# Minibinder changes against a Paenibacillaceae glycosyltransferase-like protein

The target is a glycosyltransferase-like family protein from Paenibacillaceae.

Target sequence: MELIPIEGASSMTAGYNEAMRRSDAKYKVYLHQDVFIIHSHFIYDMLSLFRNNANIGMLGVIGAKTIPASGIWWESGDEVGKVYDSHQGNMALFSASEISGCYETVQVIDGLLMATQYDLPWREDLFQDWHFYDASQCMEFAKAGYTVAVPKQEKPWCLHDSGITRTGLDFAVSRKLFCDTYVNSNIDNTIPT

Starting binder sequence: MKRVRILVRLGSRNEEGRYYSPVVMAFREDDDDDDFNPMVFDGYVLEIKAEYVEMFIKLADQNISQEEFRRRVREILKEEFGIEIDEQ

Predicted starting complex, target first:
Amino acid sequence: MELIPIEGASSMTAGYNEAMRRSDAKYKVYLHQDVFIIHSHFIYDMLSLFRNNANIGMLGVIGAKTIPASGIWWESGDEVGKVYDSHQGNMALFSASEISGCYETVQVIDGLLMATQYDLPWREDLFQDWHFYDASQCMEFAKAGYTVAVPKQEKPWCLHDSGITRTGLDFAVSRKLFCDTYVNSNIDNTIPT
Amino acid sequence: MKRVRILVRLGSRNEEGRYYSPVVMAFREDDDDDDFNPMVFDGYVLEIKAEYVEMFIKLADQNISQEEFRRRVREILKEEFGIEIDEQ
Repeated sequence: MELIPIEGASSMTAGYNEAMRRSDAKYKVYLHQDVFIIHSHFIYDMLSLFRNNANIGMLGVIGAKTIPASGIWWESGDEVGKVYDSHQGNMALFSASEISGCYETVQVIDGLLMATQYDLPWREDLFQDWHFYDASQCMEFAKAGYTVAVPKQEKPWCLHDSGITRTGLDFAVSRKLFCDTYVNSNIDNTIPT
Repeated sequence: MKRVRILVRLGSRNEEGRYYSPVVMAFREDDDDDDFNPMVFDGYVLEIKAEYVEMFIKLADQNISQEEFRRRVREILKEEFGIEIDEQ
């Protein structure tokens, strides 16, 4: 395991691209701040899923099967996965719909943890702040023909000490950009021609 | 050997309490490092030996405030692992 922190990044996407370029390792796990991996077999189970499923480009621990018109994945009503999180002020378990198989195919995952087995550029040309880098990357993986997935979790794999979630002007700008780029355009990269 | 390691000190928090220091872990096909779990906490990247993550899970189940959770994590690191994390 190699740890690649990027000091002084101008954006999440720029920092993740820099880290991605520094290593030719196949598997990468992109972490947000204040994330604890609390699943003792995390590396083994992640690698097992990727080895058994070459079509899965990216794994997360919580997300949504469909992206709503707002672009905000936790507004979908179609969420899956688990995380301990403090975004409401107290540390508490957030457990969305249970997954019956080994994983669920999703359109978007939360950026607290994003694991990949293929390197794709992060859209630093568009998402130049700390928001929607995660949803954008999910859409780029789907456009490249890969599946994005959330594994079945008997217990949460992650704890995220995020603190109270705030959405300001930067969030609103990035949300609009995401929706204009991916949601309102109705791009389907699986259309045969 | 050690039950926990401090790997790196990340940069300072911004005005919104977020770090601008993205963290990526890279693995190869034959990496088998399931004895230690990464933990990013309060500007540090740590590795906790996997058998000890249960004490953080038990803490997370107590429905305590973020401030209390962070205080208790620092106590655990100091009392159980002999590691002091500076407050930022």

Every structure and binding effect here is a computer prediction, not a measurement.

## 1. V40A

Binder V40, on strand 3, packs against target Q33 and D34 and makes a backbone hydrogen bond with V35. Predicted affinity is essentially unchanged, so the starting design remains the parent, the running best on which each mutant is built. Alanine loses the packing on target D34 but bonds to its backbone, suggesting that main-chain pairing matters more here than bulk.

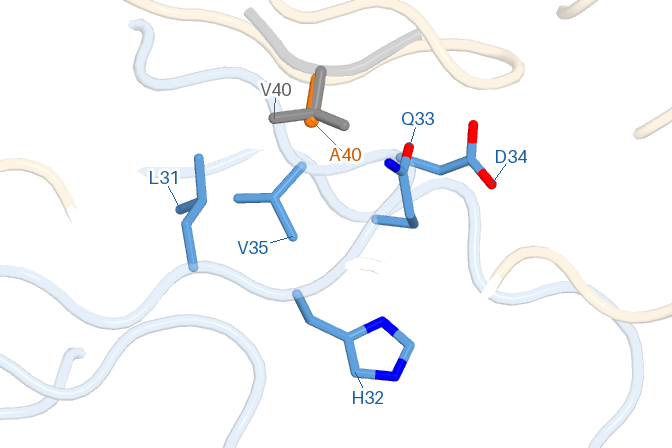
V40A beside target Q33, D34 and V35, with the old side chain gray, the new one orange and target residues blue. Each close-up shows one of several predicted models, with close polar atoms joined by dashes; a bond that most other predictions lack is treated as absent in the text.

## 2. V24E

On strand 2, binder V24 pairs with the backbone of target I4 and rests against Y16, A19, K28 and Y30. The mutant's predicted affinity matches the parent's, and the change is not kept. Glutamate gives up target Y16 but packs on I4 and hydrogen-bonds to the M20 backbone, probably an even trade.

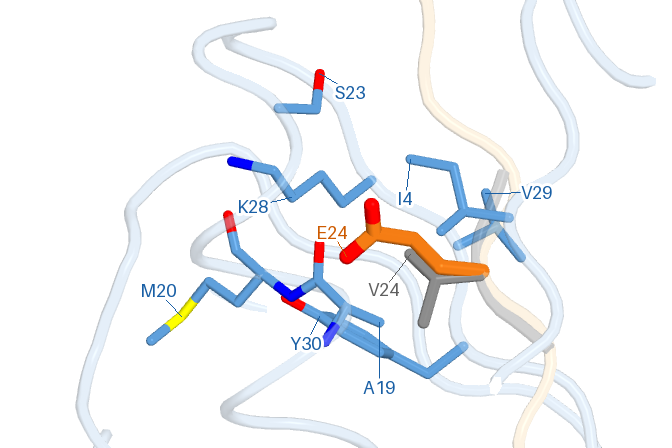
V24E among target I4, A19, M20, K28 and Y30.

## 3. R18G, I64V, R70E

Binder loop residue R18 has no steady contact, and I64 bonds to target M91 through the backbone. R70, on helix 2, forms salt bridges with target D34 and D161. Predicted affinity barely moves, and the parent stays.

G18 remains out of contact, V64 keeps its bond, and E70 puts a negative charge beside target D161. The salt bridges seem dispensable, though a new one between binder E29 and target K26 may compensate.

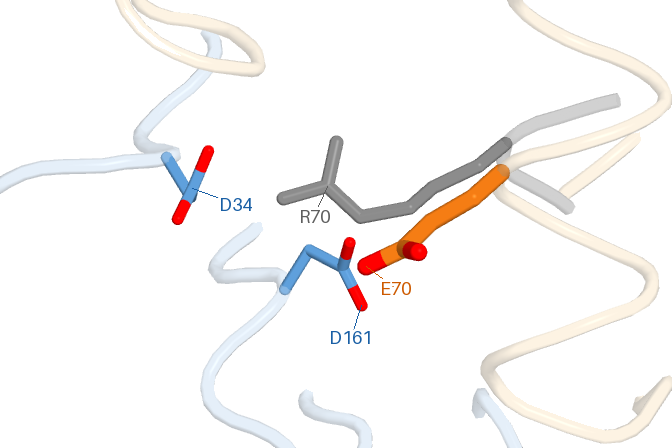
R70E next to target D34 and D161.

## 4. S21V, M25L, M55R

Binder loop residue S21 only grazes target I6, E7, G8 and Q33. M25, on strand 2, packs against target M1, V29 and L31, while M55 on helix 1 has no lasting contact. Predicted affinity is higher, and all three changes enter the new parent.

V21 now packs on target P5, I6 and E7, and its backbone bonds to Q33. L25 swaps packing on target V29 for L3 while keeping its strand pairing, and R55 stays off the interface. Branched hydrophobic side chains plausibly fit this largely nonpolar patch better, but no single change can be credited.

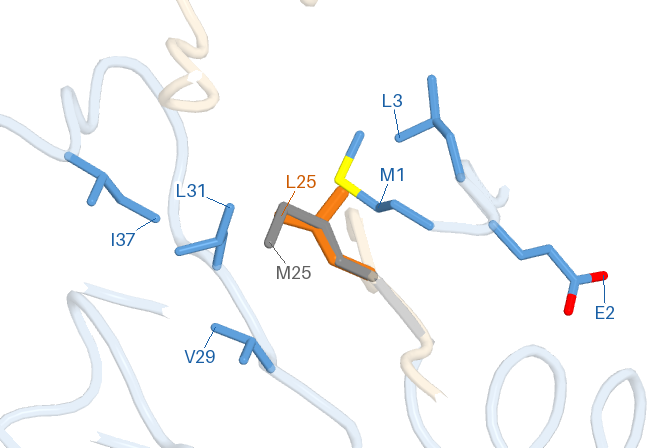
M25L among target M1, L3, V29 and L31.

## 5. E29H, N37P, F69I

Binder loop residue E29 hydrogen-bonds to target Y27 and forms a salt bridge with R51. N37, on strand 3, bonds to the backbone of target I37 and H39. F69, on helix 2, lies against target F36, M91, L159 and D161. Predicted affinity is far lower, and the changes are dropped.

No reliable binding pose emerges. Histidine lacks the negative charge, proline may distort the strand, and isoleucine cannot fill the space of a ring, so any of them could be responsible.

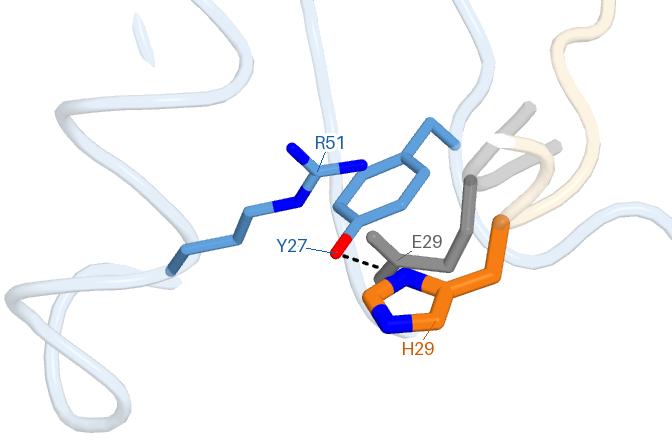
E29H with target Y27 and R51.

## 6. D42E, A60V, R70L

The backbone of binder loop residue D42 bonds to target D34, A60 on helix 1 touches target Y84, and R70 bridges to target D34 and D161. This combination has lower predicted affinity and is discarded.

E42 keeps its bond and L70 loses the salt bridges, although mutant 3 tolerated that loss. V60 reaches target M91 and A92, while neighboring binder D61 loses its hydrogen bond and packing with Y84. The larger valine may nudge the helix out of place.

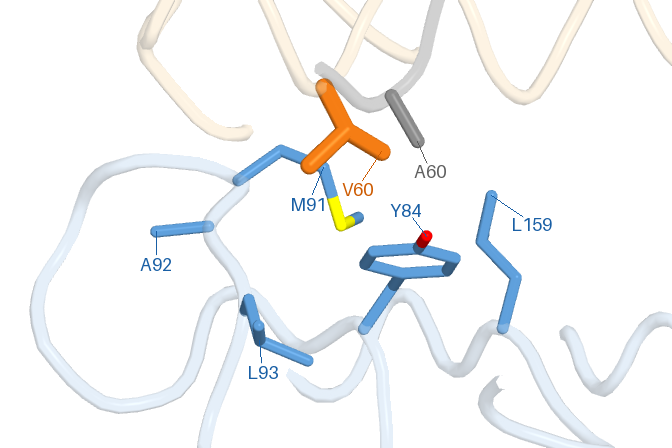
A60V near target Y84, M91 and A92.

## 7. Y20S, L25R, V40E

Binder loop residue Y20 leans on target W130, L25 sits among target M1, L3 and L31, and V40 packs on target Q33 and D34. The result is a much lower predicted affinity, so the parent stands.

The model cannot place this mutant with confidence. Plausible causes are the lost aromatic ring, a charge in a hydrophobic patch, and an acid beside target D34.

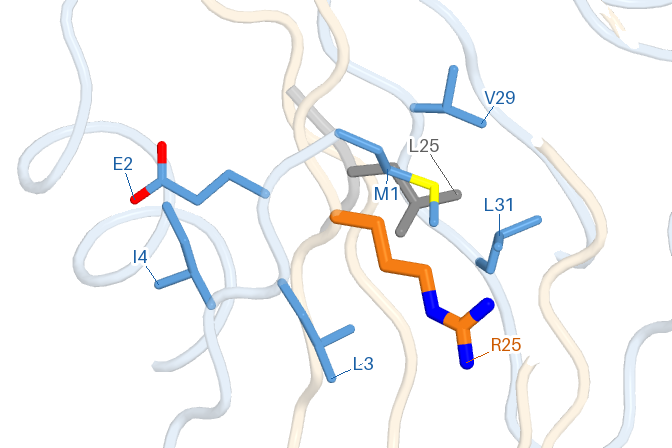
L25R with target M1, L3, V29 and L31.

## 8. D31E, F69S, R70P

Binder loop residue D31 bonds to the backbone of target M1. On helix 2, F69 covers target F36, M91, L159 and D161, and R70 pairs with target D34 and D161. Predicted affinity ends up far lower, and nothing is retained.

The pose is too uncertain to read contacts from. Serine removes a large hydrophobic surface and proline tends to break helices, making these likelier causes than the conservative D31E.

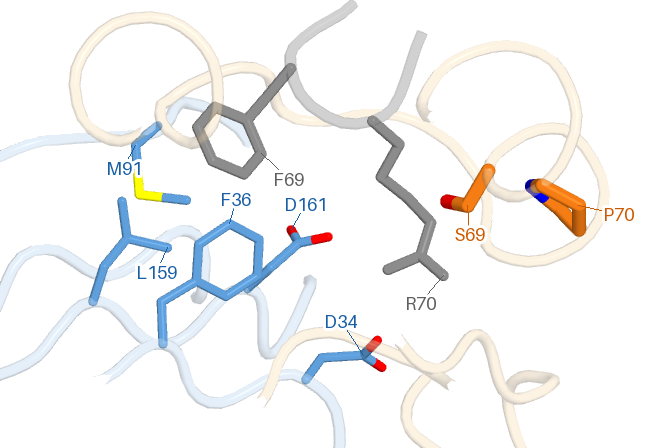
F69S and R70P laid onto the parent's pose, near target D34, F36, M91, L159 and D161.

## 9. V23A, F27H, E29K

On strand 2, binder V23 pairs with the backbone of target L31, while F27 pairs with Y27 and packs on M1, V29, I43 and M46. Binder E29 engages target Y27 and R51. Against the parent, predicted affinity is much lower, and the set is rejected.

A23 and H27 only skim the target, and K29 has no steady partner. The strand probably loosens as hydrophobic packing is lost and a positive charge replaces the acid facing target R51.

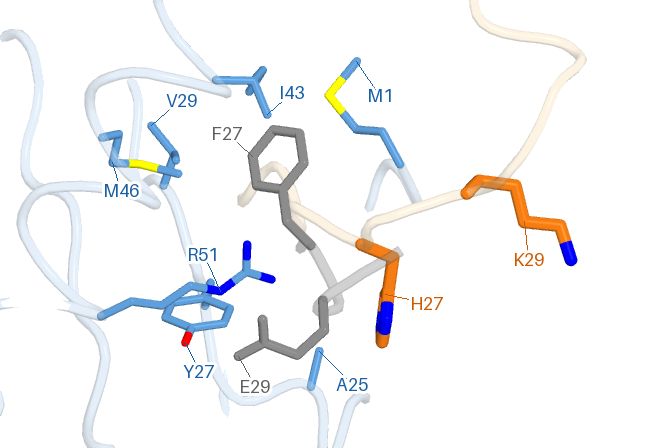
F27H and E29K with target M1, Y27, V29, I43, M46 and R51.

## 10. Q66N

Binder Q66, on helix 2, touches target S86, D161 and G163, hydrogen-bonds to D161, and makes a backbone bond with G89. There is no clear difference in predicted affinity, so glutamine stays. The shorter asparagine holds only target G89 and G163, implying that the reach to S86 and D161 adds little.

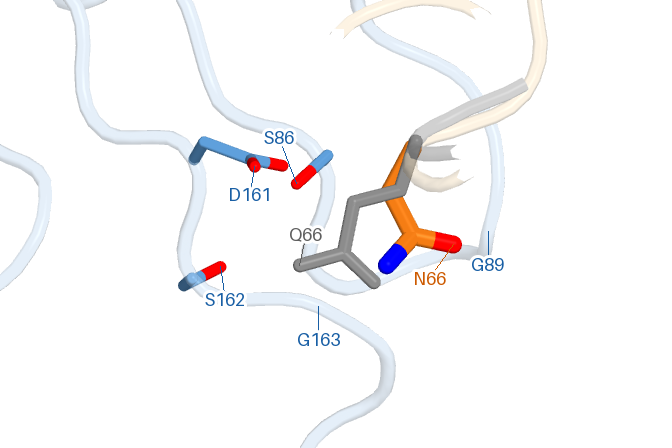
Q66N beside target S86, G89, D161 and G163.

## 11. Y19T, D34F, V40E

Binder loop residue Y19 brushes target Q33. The binder's D34, also in a loop, packs on target H41 and I43 and bonds to the backbone of F42, I43 and Y44. Binder V40 lies along target Q33 to V35. Predicted affinity is far lower here, and the parent is kept.

T19 makes a backbone bond to target Q33, F34 touches M1 instead of its old partners, and E40 loses steady contact. Binder strand 1 moves from target L3 to I37, I38 and S40, suggesting a different docking. The lost aspartate bonds or repulsion between E40 and target D34 could be the trigger.

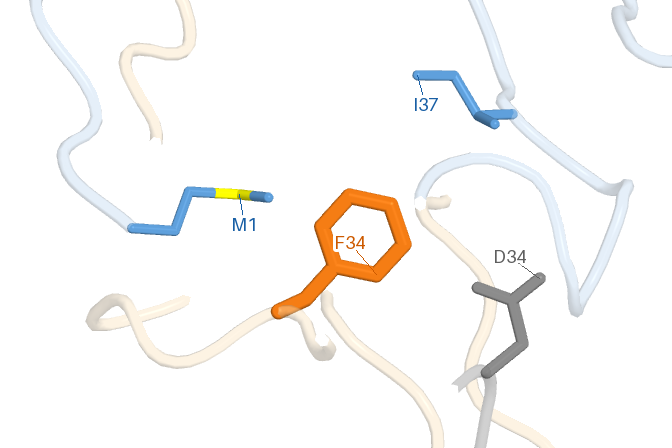
D34F with target M1 and I37, with the old binder laid onto the new pose.

## 12. N37L

Binder N37 packs on target I37 and hydrogen-bonds to the backbone of I37 and H39. Predicted affinity holds level, and the change is left out. Leucine loses those bonds but packs on target I37 and S40, which may make up the difference.

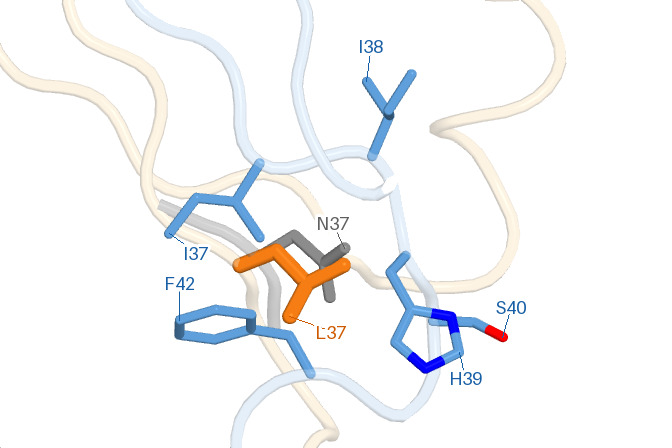
N37L alongside target I37, H39 and S40.

## 13. I64V

Binder I64 sits in a loop and meets the target only through a backbone bond with M91. On its own, this change leaves predicted affinity about the same and is not adopted. Valine preserves the bond, as expected if this side chain contributes little to the interface.

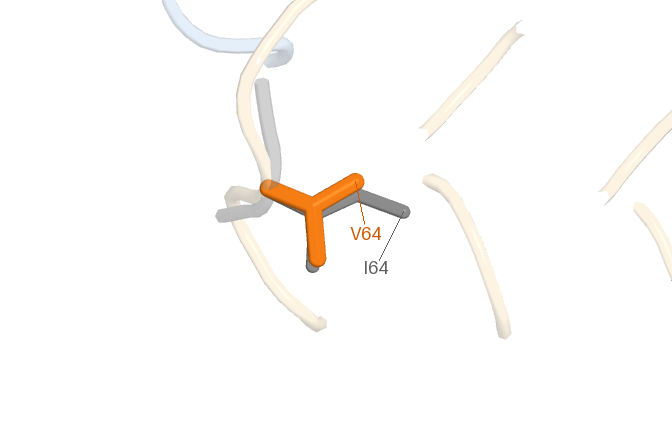
I64V, with no target residue close enough to be drawn.

## 14. Y19P

Binder Y19 makes only glancing contact with target Q33. With proline, predicted affinity is higher, and this mutant becomes the parent.

P19 is just as peripheral, but binder S12 gains hydrogen bonds to target E7 and the G8 backbone. The effect is probably indirect: proline restricts the backbone and may hold the loop in a shape that suits the target.

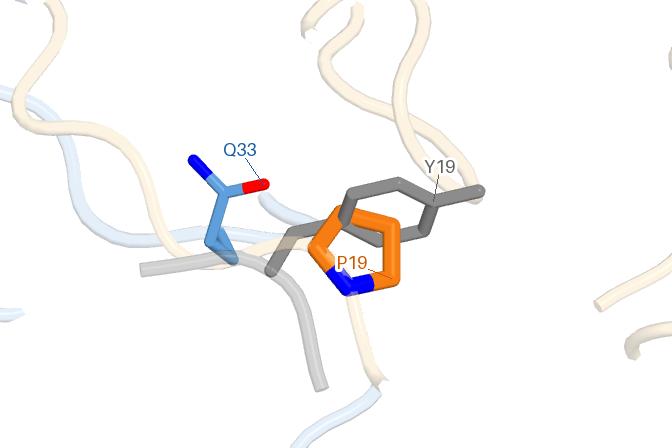
Y19P near target Q33.

## 15. R3I, A26L, D35P

Binder loop residues R3 and D35 have no steady contacts, while A26 on strand 2 pairs with the backbone of target E2. This mutant's predicted affinity is much lower, so the parent carries on.

I3 and P35 stay out of contact. L26 packs on target E2, I4, S23, A25 and K28, yet binder S12 loses E7, binder P22 loses W130, and binder E15 nears the like-charged target D170. Leucine may wedge the strand out of position, or proline may reshape its loop.

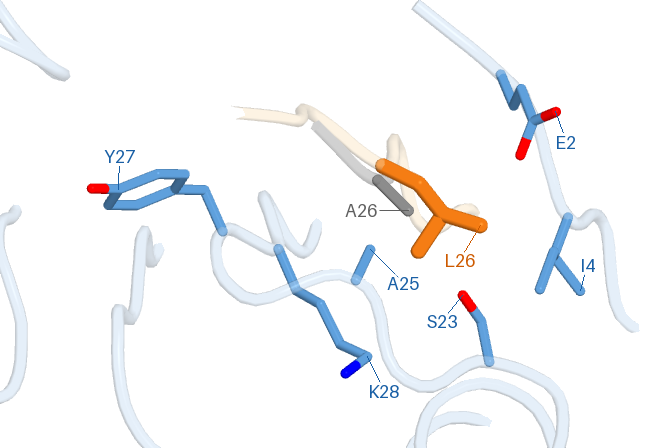
A26L among target E2, I4, S23, A25 and K28.

## 16. Y20S, D32A, Q66N

In this parent, binder Y20 packs on target M12, H32 and W130 and hydrogen-bonds to H32. Binder loop residue D32 grazes target I43 and Y44, and Q66 contacts target S86, G89, D161 and G163. Predicted affinity is lower, and the changes are set aside.

S20 and A32 make only faint contacts, and N66 again keeps just target G89 and G163. Since Q66N alone was neutral, the lost tyrosine is the likeliest cause, though D32A cannot be excluded.

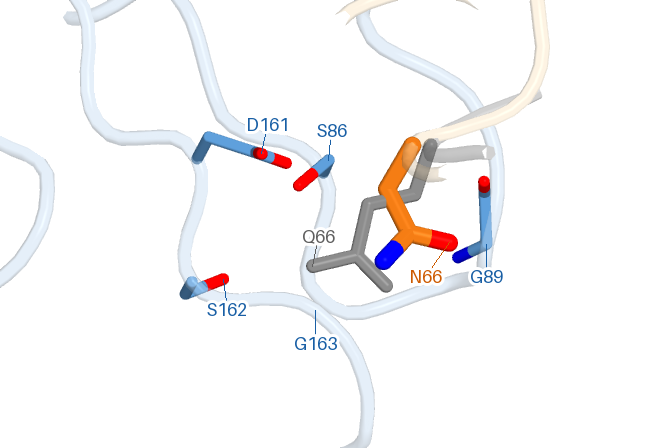
Q66N with target S86, G89, D161 and G163.

## What this target wants

The best design is mutant 14, carrying Y19P, S21V, M25L and M55R. Its modelled interface is confident, and its predicted affinity is far higher than the starting design's.

Final binder sequence: MKRVRILVRLGSRNEEGRPYVPVVLAFREDDDDDDFNPMVFDGYVLEIKAEYVERFIKLADQNISQEEFRRRVREILKEEFGIEIDEQ

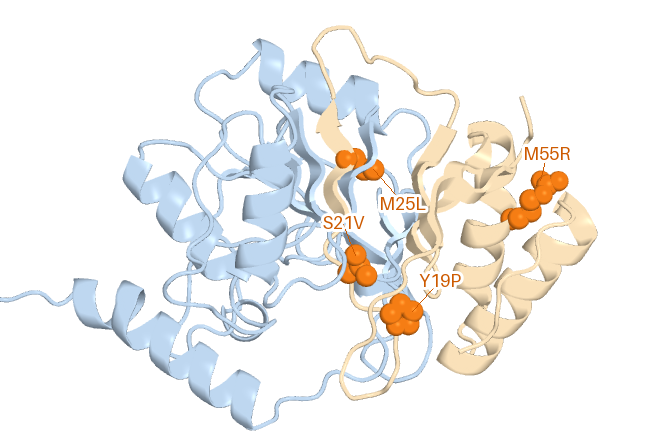
The final complex, with the target pale blue, the binder pale orange and the side chains that differ from the start as orange spheres.

The predictions favor backbone pairing from binder P22 to F27 and along strand 3, supported by hydrophobic side chains. Binder V21, L25 and F27 cover the target's N-terminal residues and nearby nonpolar surface, F69 covers target F36, M91 and L159, and Y20 meets target H32 and W130. Proline suits binder position 19. Acids appear to suit binder positions 29, facing target R51, and 34, facing the backbone around target I43.

Binder positions 24, 37, 40, 64 and 66 each tolerate the single change tried, and the R70 salt bridges look optional. The predictions argue against shrinking the binder's aromatics, placing a charge at 25 or an acid at 40, enlarging A26 or A60, and putting proline in strand 3 or helix 2. These cautions come from combined changes, so each remains an inference.